Antibody variants against ferrous iron transport protein A

The antibody Fv discussed here covers a patch of bacterial ferrous iron transport protein A where two helical stretches meet strands and a short loop. Much of this surface is hydrophobic, with polar and acidic side chains mixed in.

Target sequence: METRTLDQVKKGNFITIMHLPSGTIKVQLIRIGISEGDKVLCLERLPGGTIVIQKNRQEIAIGYDLARQIKFTAH

Starting binder: VH: QITLKESGPTLVKPTQTLTLTCTFSGFGLTTKFVAVSWIRQPPGKALEWLASINGRDKKYNNPSLKSRLTVTKDTSKNQVVLTMTNMDPVDTATYYCARAGLLVLASWIFSVWGQGTLVTVSS VL: DIQMTQSPSSLSTSVGDRVTITCRASQGIDFNLAWYQQKPGKAPKLLIYAAEFLRSGVASRFSGSGSGTDFTFTISSLQPEDVATYFCQQGYSFPLTFGQGTKLEIK

Modelled complex:
């Protein structure tokens, strides 16, 4: 099972967040509801590399430079 | 390739209404995470955010300019229009449009800017 | 409104020197801070967002740090092409606001 960074995710895929970057960034992501083990849907890939994910009813836009630090596995 | 370009008059008389058009390409204005924003910069002075409109037609105006500003979009033409009423010489500035993004941990940022257009307000 | 205060307002230094510019917010803005470069007669260019994320394609000598109210922008080794005005911007709350800028020159 290959893990990839979130900037490589395809629109429409369900994925599991496997790894968040360590330190203050991870703490802030957890505070807003993004945790390792979370199952999310990739809603959009926006020009410029931004990834929109959906968790429950919330949509969250992740910029390219953060997305490339987040690892996932596809379902 | 994301690009934006401002167009409109470069000379406006006091009390007149300024209308500027931002024509953009390389992205769609369809989600709440993307907006087109207007920012101005008087010669030698700080940048001032004026207004934004996102892909879901949500509008934001700088309260210091209150009802002077109207921002609208025409998605079929990839255009956003700024209207600013009752122009005064202090409004002389370079006016930019920019692609704004709403990102986690960053909130609003201006990722790509147009080249700007100088608008002079003078008799 | 959140006021952004930069220091210094101008700076003259030598090629190869480390440059440090600070930005202070009048109230807490978490990580919601961006840094821009503006060369004379040109549009601003986004260098750093979320206080510390270097935008793809931006030289690695540029960096940012901070959270809350106090933020720092650093050029580790100044190059001739870095002559510009640098400014910060908070994205936390409307109205969106900018620092007044730091003009960087080479001696």
């Amino acid at each position: 099972m290959e893990t990839r960074t979130l900037d490589q995710v395809k629109k429409g895929n369900f994925i599991t967040i496997m790894h968040l970057p360590s330190g203050t960034i991870k703490v802030q992501l957890i505070r807003i509801g993004i945790s390792e083990g979370d199952k999310v849907l990739c809603l959009e890939r926006l020009p410029g590399g931004t990834i929109v994910i959906q968790k429950n009813r919330q949509e969250i836009a992740i910029g390219y430079d953060l997305a490339r630090q987040i690892k996932f596995t596809a379902h | 390739q994301i690009t934006l370009k401002e167009s409109g008059p470069t000379l406006v008389k006091p009390t007149q209404t300024l209308t500027l058009t931002c024509t953009f390409s390389g992205f769609g204005l369809t989600t709440k995470f993307v907006a087109v924003s207007w920012i101005r910069q008087p010669p030698g002075k700080a940048l001032e955010w004026l207004a934004s409109i996102n892909g879901r037609d949500k509008k934001y105006n700088n309260p210091s300019l209150k009802s002077r500003l109207t921002v609208t979009k025409d998605t079929s033409k990839n255009q956003v229009v700024l209207t600013m009423t009752n122009m005064d010489p202090v409004d002389t500035a370079t006016y930019y449009c920019a692609r704004a993004g709403l990102l986690v941990l960053a909130s609003w940022i201006f990722s790509v800017w147009g080249q700007g257009t100088l608008v002079t307000v003078s008799s | 409104d959140i006021q952004m205060t930069q220091s210094p307002s101008s700076l003259s230094t030598s090629v190869g020197d480390r440059v440090t510019i600070t930005c202070r917010a009048s109230q807490g803005i978490d990580f919601n801070l961006a840094w821009y470069q503006q060369k004379p007669g040109k549009a601003p260019k986004l260098l750093i967002y979320a206080a510390e994320f270097l935008r793809s394609g931006v030289a690695s000598r540029f960096s940012g740090s901070g959270s809350g109210t106090d933020f720092t922008f650093t050029i580790s080794s100044l190059q001739p092409e870095d002559v510009a005005t640098y400014f910060c911007q908070q994205g936390y709350s409307f109205p969106l606001t900018f620092g007044q800028g730091t003009k960087l020159e080479i001696k």

HC and LC denote the binder's heavy and light chains, each numbered sequentially. Nothing here is measured: the structures are computed, and every verdict on binding is inferred from them. Each round applies its swaps to the running best.

1. Q: HC L105, in CDR-H3, rests against target helix residues I25, Q28 and L29. Does HC L105I undermine what the starting design does well? A: Yes, severely, in the prediction. The variant cannot be docked with confidence. Isoleucine is just as greasy but branches nearer the backbone, so shape probably matters here.

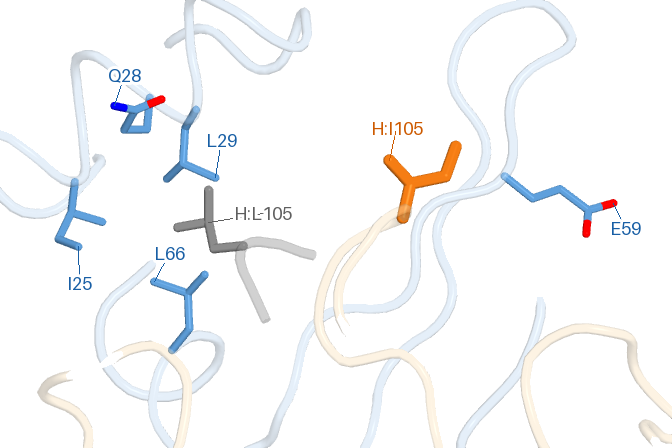
HC L105I is overlaid on the earlier pose, with the old side chain gray, the new one orange, and target residues including I25, Q28 and L29 blue. Only one of the repeated predictions is pictured each time, with dashes for its possible hydrogen bonds; only those that persist from model to model count as bonds in the text.

2. Q: HC F27, in CDR-H1, touches target P47, while LC F31, in CDR-L1, meets target T24, I25 and Q28. Where does HC F27A + LC F31W land relative to the running best? A: Far below it, as modelled. No reliable pose emerges. Losing one ring or enlarging the other could be responsible.

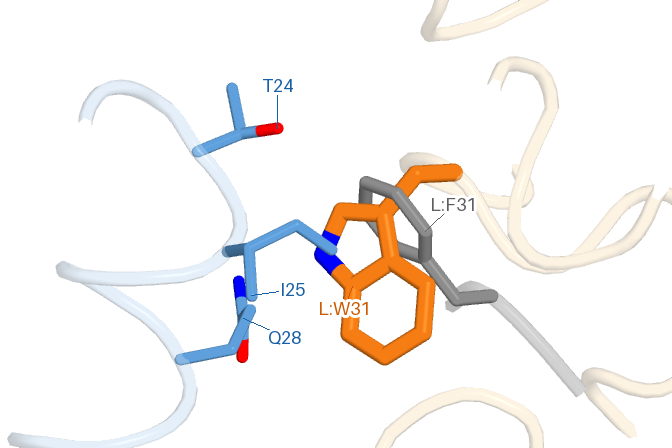
LC F31W is shown with target T24, I25 and Q28.

3. Q: LC F53, in CDR-L2, lies against target I25 and L66. Hypothetically, would LC F53I make binding worse or better? A: Far better, by prediction, and the swap is carried forward. Isoleucine keeps both contacts and adds target D65. A compact aliphatic group may fit between the two helices more comfortably than a ring.

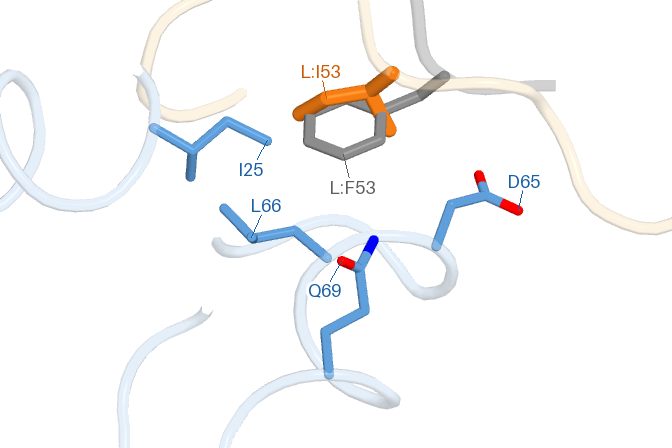
LC F53I is shown with target I25, D65, L66 and Q69.

4. Q: HC L105 now touches target Q28 and L29, and framework residue LC Y49 leans on target D65 and hydrogen-bonds to it. Is HC L105Q + LC Y49L a weaker or stronger partner? A: Much weaker, the prediction suggests. Its placement is uncertain. Putting an amide against hydrophobic surface and removing a bonding hydroxyl are both plausible costs, which this pairing cannot separate.

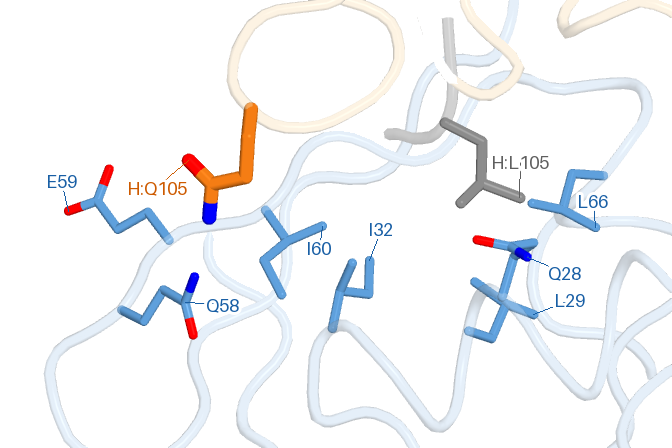
HC L105Q is overlaid on the earlier pose near target Q28, L29 and I32.

5. Q: HC G26, in CDR-H1, grazes target P47, whose backbone accepts a hydrogen bond from HC R99 in CDR-H3. Does HC G26V + HC R99V undermine the running best? A: Yes, predicted binding falls. Neither valine keeps a lasting contact. The lost hydrogen bond is a likely cause, though replacing glycine could also strain its loop.

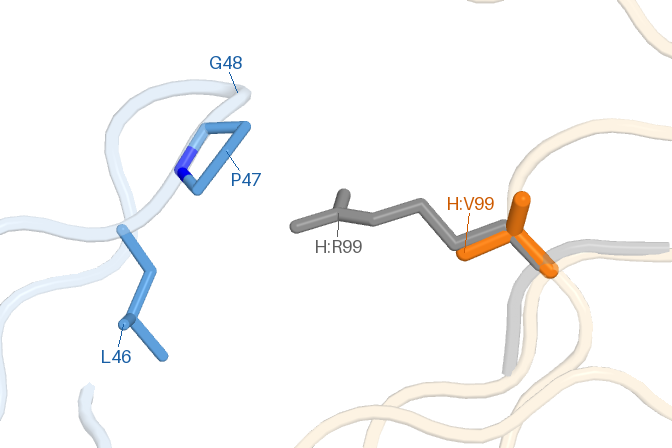
HC R99V is shown with target L46, P47 and G48.

6. Q: LC E52, in CDR-L2, hydrogen-bonds to target T24 and lies along target I25. Where does LC E52D land? A: Far below the running best, as computed. Aspartate only brushes target I25, and the bond is gone. The charge is unchanged, so the shorter reach probably explains the drop.

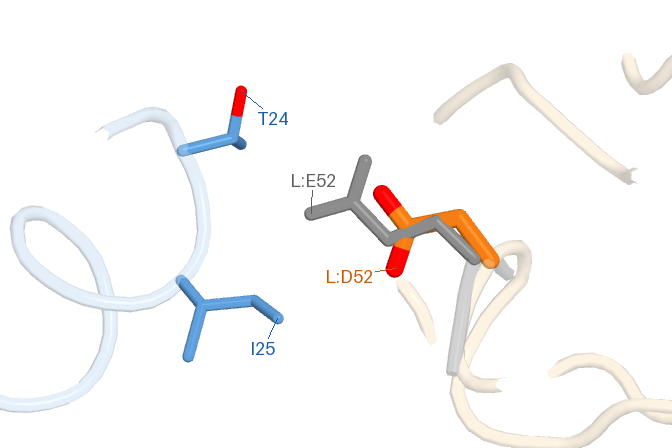
LC E52D is shown with target T24 and I25.

7. Q: LC D30, in CDR-L1, just reaches target R31. Would LC D30T make binding worse or better? A: Neither, by prediction, so the running best stands. Threonine has no persistent contact, suggesting that the glancing encounter of opposite charges contributes little.

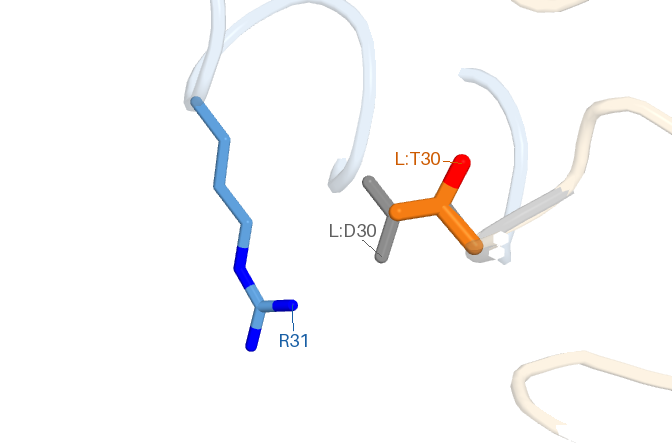
LC D30T is shown with target R31.

8. Q: LC Y49 holds target D65 through packing and a hydrogen bond. Is LC Y49G a weaker or stronger partner? A: Much weaker, as modelled. Glycine loses that hold and the pose shifts. HC I2 moves from target P47 to G48, HC T31 meets target L46, and HC R99 bonds to target T50, while HC F27 leaves target P47 and HC F33 leaves target I60. The tyrosine seems to help position the whole Fv.

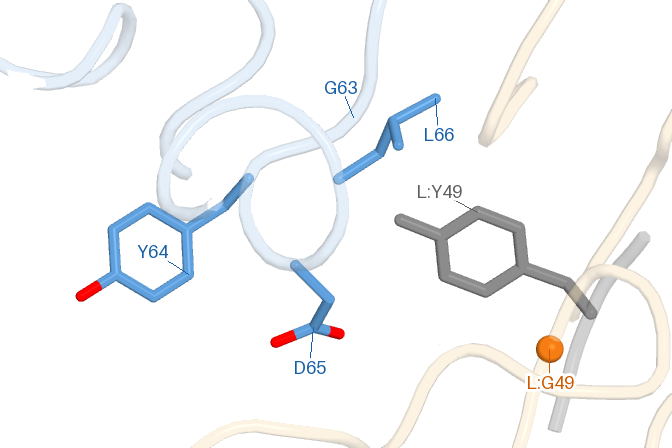
LC Y49G is shown with target G63, Y64, D65 and L66.

9. Q: LC R55, in CDR-L2, skims target D65. Does LC R55K undermine the running best? A: No, it keeps pace in the prediction, but is not retained. Lysine skims the same residue, so this marginal contact apparently accepts either positive side chain.

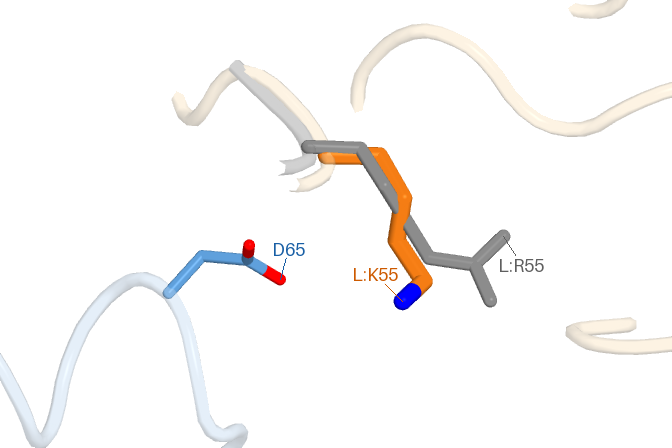
LC R55K is shown with target D65.

10. Q: LC Y49 still sits against target D65, hydrogen-bonded to it. Where does LC Y49K land relative to the running best? A: Far below it, by computation. No dependable pose is found. Although lysine could in principle pair with aspartate, charge seems a poor substitute for tyrosine's rigid ring and hydroxyl.

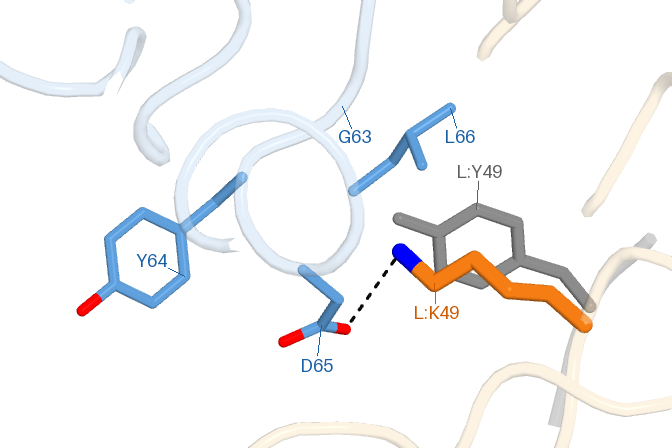
LC Y49K is shown with target G63, Y64, D65 and L66.

11. Q: HC F33, in CDR-H1, covers target strand residues V52, E59, I60 and A61. Would HC F33Y make binding worse or better? A: Far worse, as predicted. Tyrosine keeps target V52 and A61, adds L46 and hydrogen-bonds to E59, but leaves I60. HC L103 gains target T50, while HC I2 loses target P47 and LC F31 loses target T24. Accommodating the hydroxyl may disturb more than its bond repays.

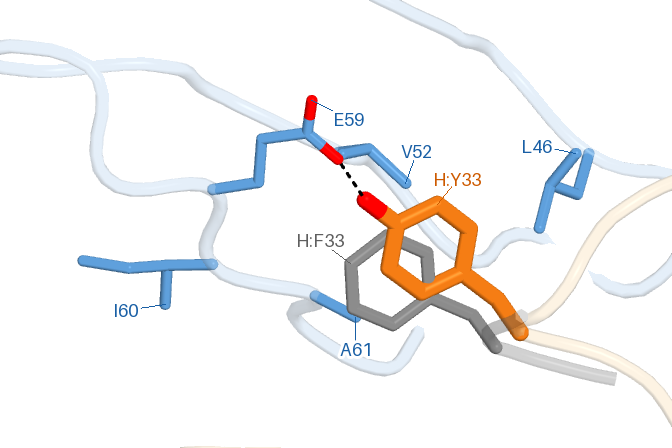
HC F33Y is shown with target L46, V52, E59, I60 and A61.

12. Q: LC F31 touches target T24 and Q28, while its CDR-L1 neighbor LC N32 has no regular target partner. Is LC F31L + LC N32A a weaker or stronger binder? A: Stronger, the prediction indicates, and both swaps are kept. Leucine preserves both contacts, and alanine stays clear of the target. HC L105 regains target I25, and LC Y49 again bonds to the backbone of target D65. Smaller side chains may let nearby residues settle, though neither swap earns the credit alone.

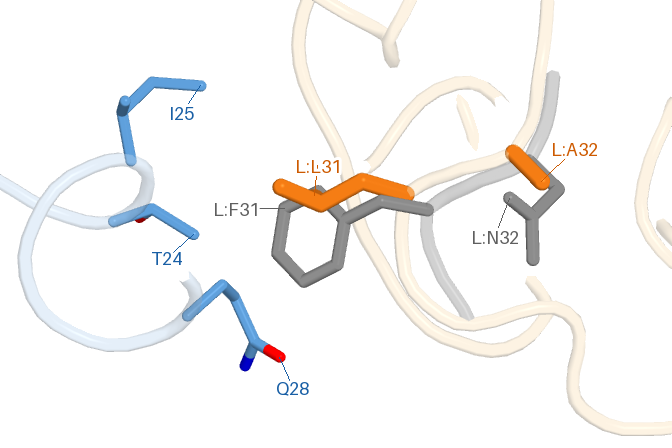
LC F31L + LC N32A is shown with target T24, I25 and Q28.

13. Q: LC D30 now makes no lasting target contact. Does LC D30E undermine the running best? A: No, predicted binding holds level, and aspartate stays. Glutamate finds no partner either, which fits a position at the tolerant rim of the interface.

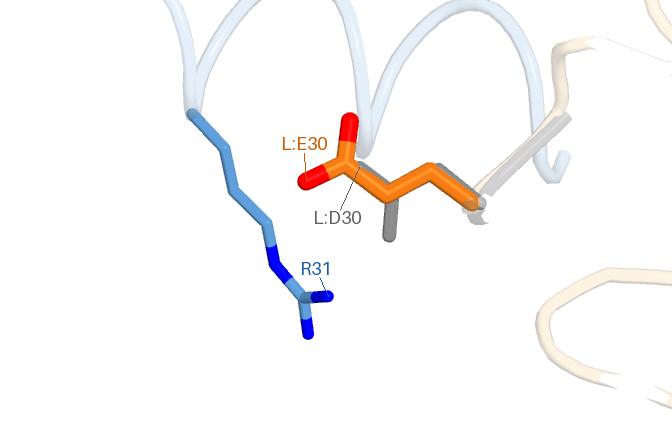
LC D30E is shown with target R31.

14. Q: HC G101, in CDR-H3, does not consistently touch the target. Where does HC G101E land relative to the running best? A: Above it, as modelled, and the swap is carried forward. Glutamate hydrogen-bonds to target T50. The gain probably comes from reaching a hydroxyl that glycine leaves unused.

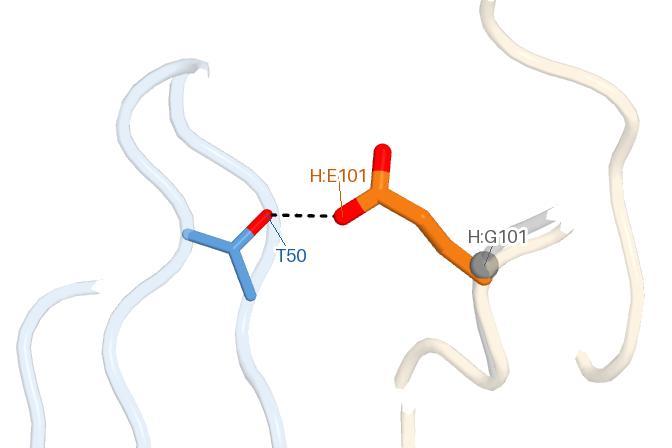
HC G101E is shown with target T50.

15. Q: HC L103, in CDR-H3, lies over target A61 and G63, and LC L31 meets target T24 and Q28. Would HC L103P + LC L31Y make binding worse or better? A: Far worse, by prediction. Proline only grazes those partners, and tyrosine keeps just target Q28. LC E52 gains a bond to target T24, but HC F33 loses target I60, and HC L105 loses target I25 and L29. Proline may distort the loop, the returning ring may crowd the helix, or both.

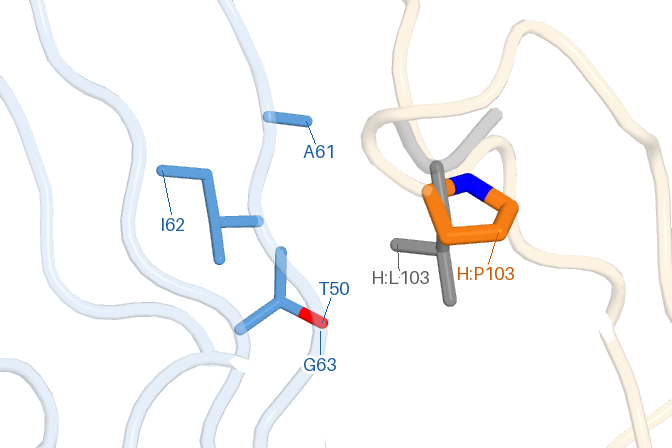
HC L103P is shown with target T50, A61, I62 and G63.

The best design overall comes from round 14 and carries HC G101E + LC F31L + LC N32A + LC F53I. Its interface is modelled with confidence, and it is predicted to bind far better than the start.

Final binder: VH: QITLKESGPTLVKPTQTLTLTCTFSGFGLTTKFVAVSWIRQPPGKALEWLASINGRDKKYNNPSLKSRLTVTKDTSKNQVVLTMTNMDPVDTATYYCARAELLVLASWIFSVWGQGTLVTVSS VL: DIQMTQSPSSLSTSVGDRVTITCRASQGIDLALAWYQQKPGKAPKLLIYAAEILRSGVASRFSGSGSGTDFTFTISSLQPEDVATYFCQQGYSFPLTFGQGTKLEIK

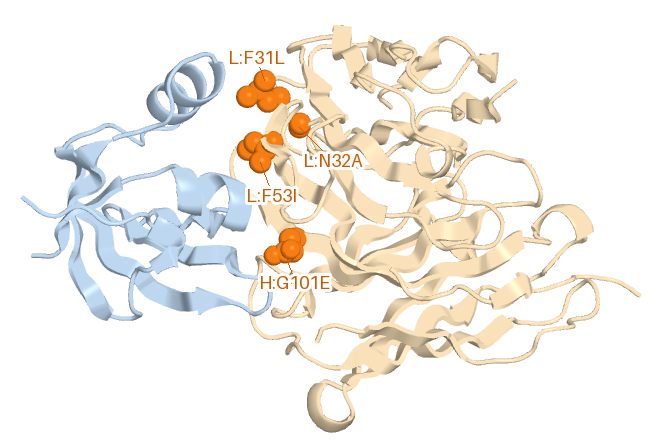
The final complex shows the target in pale blue and the binder in pale orange, with side chains that differ from the start as orange spheres.

What, then, does this target want? The predictions favor a hydrophobic CDR-H3 tip: HC L103 over target A61 and G63, HC L105 against target I25, Q28 and L29, and HC V104 among target L29, I32, I60 and I62, its backbone bonded to that of A61. Around this core they favor phenylalanine at HC 33 on the strands, and aliphatic LC I53 and LC L31 (tested together with LC A32) on the helices.

The favored polar groups have the reach to form hydrogen bonds: LC Y49 to target D65, HC R99 to the backbone of target P47, and HC E101 to target T50. LC 30 and LC 55 tolerate the swaps tried. The predictions argue against replacing LC Y49, shortening LC E52, changing the branching of HC L105 or adding a hydroxyl to HC F33. Less certainly, since the swaps come in pairs, they also disfavor proline at HC 103 and large rings at LC 31.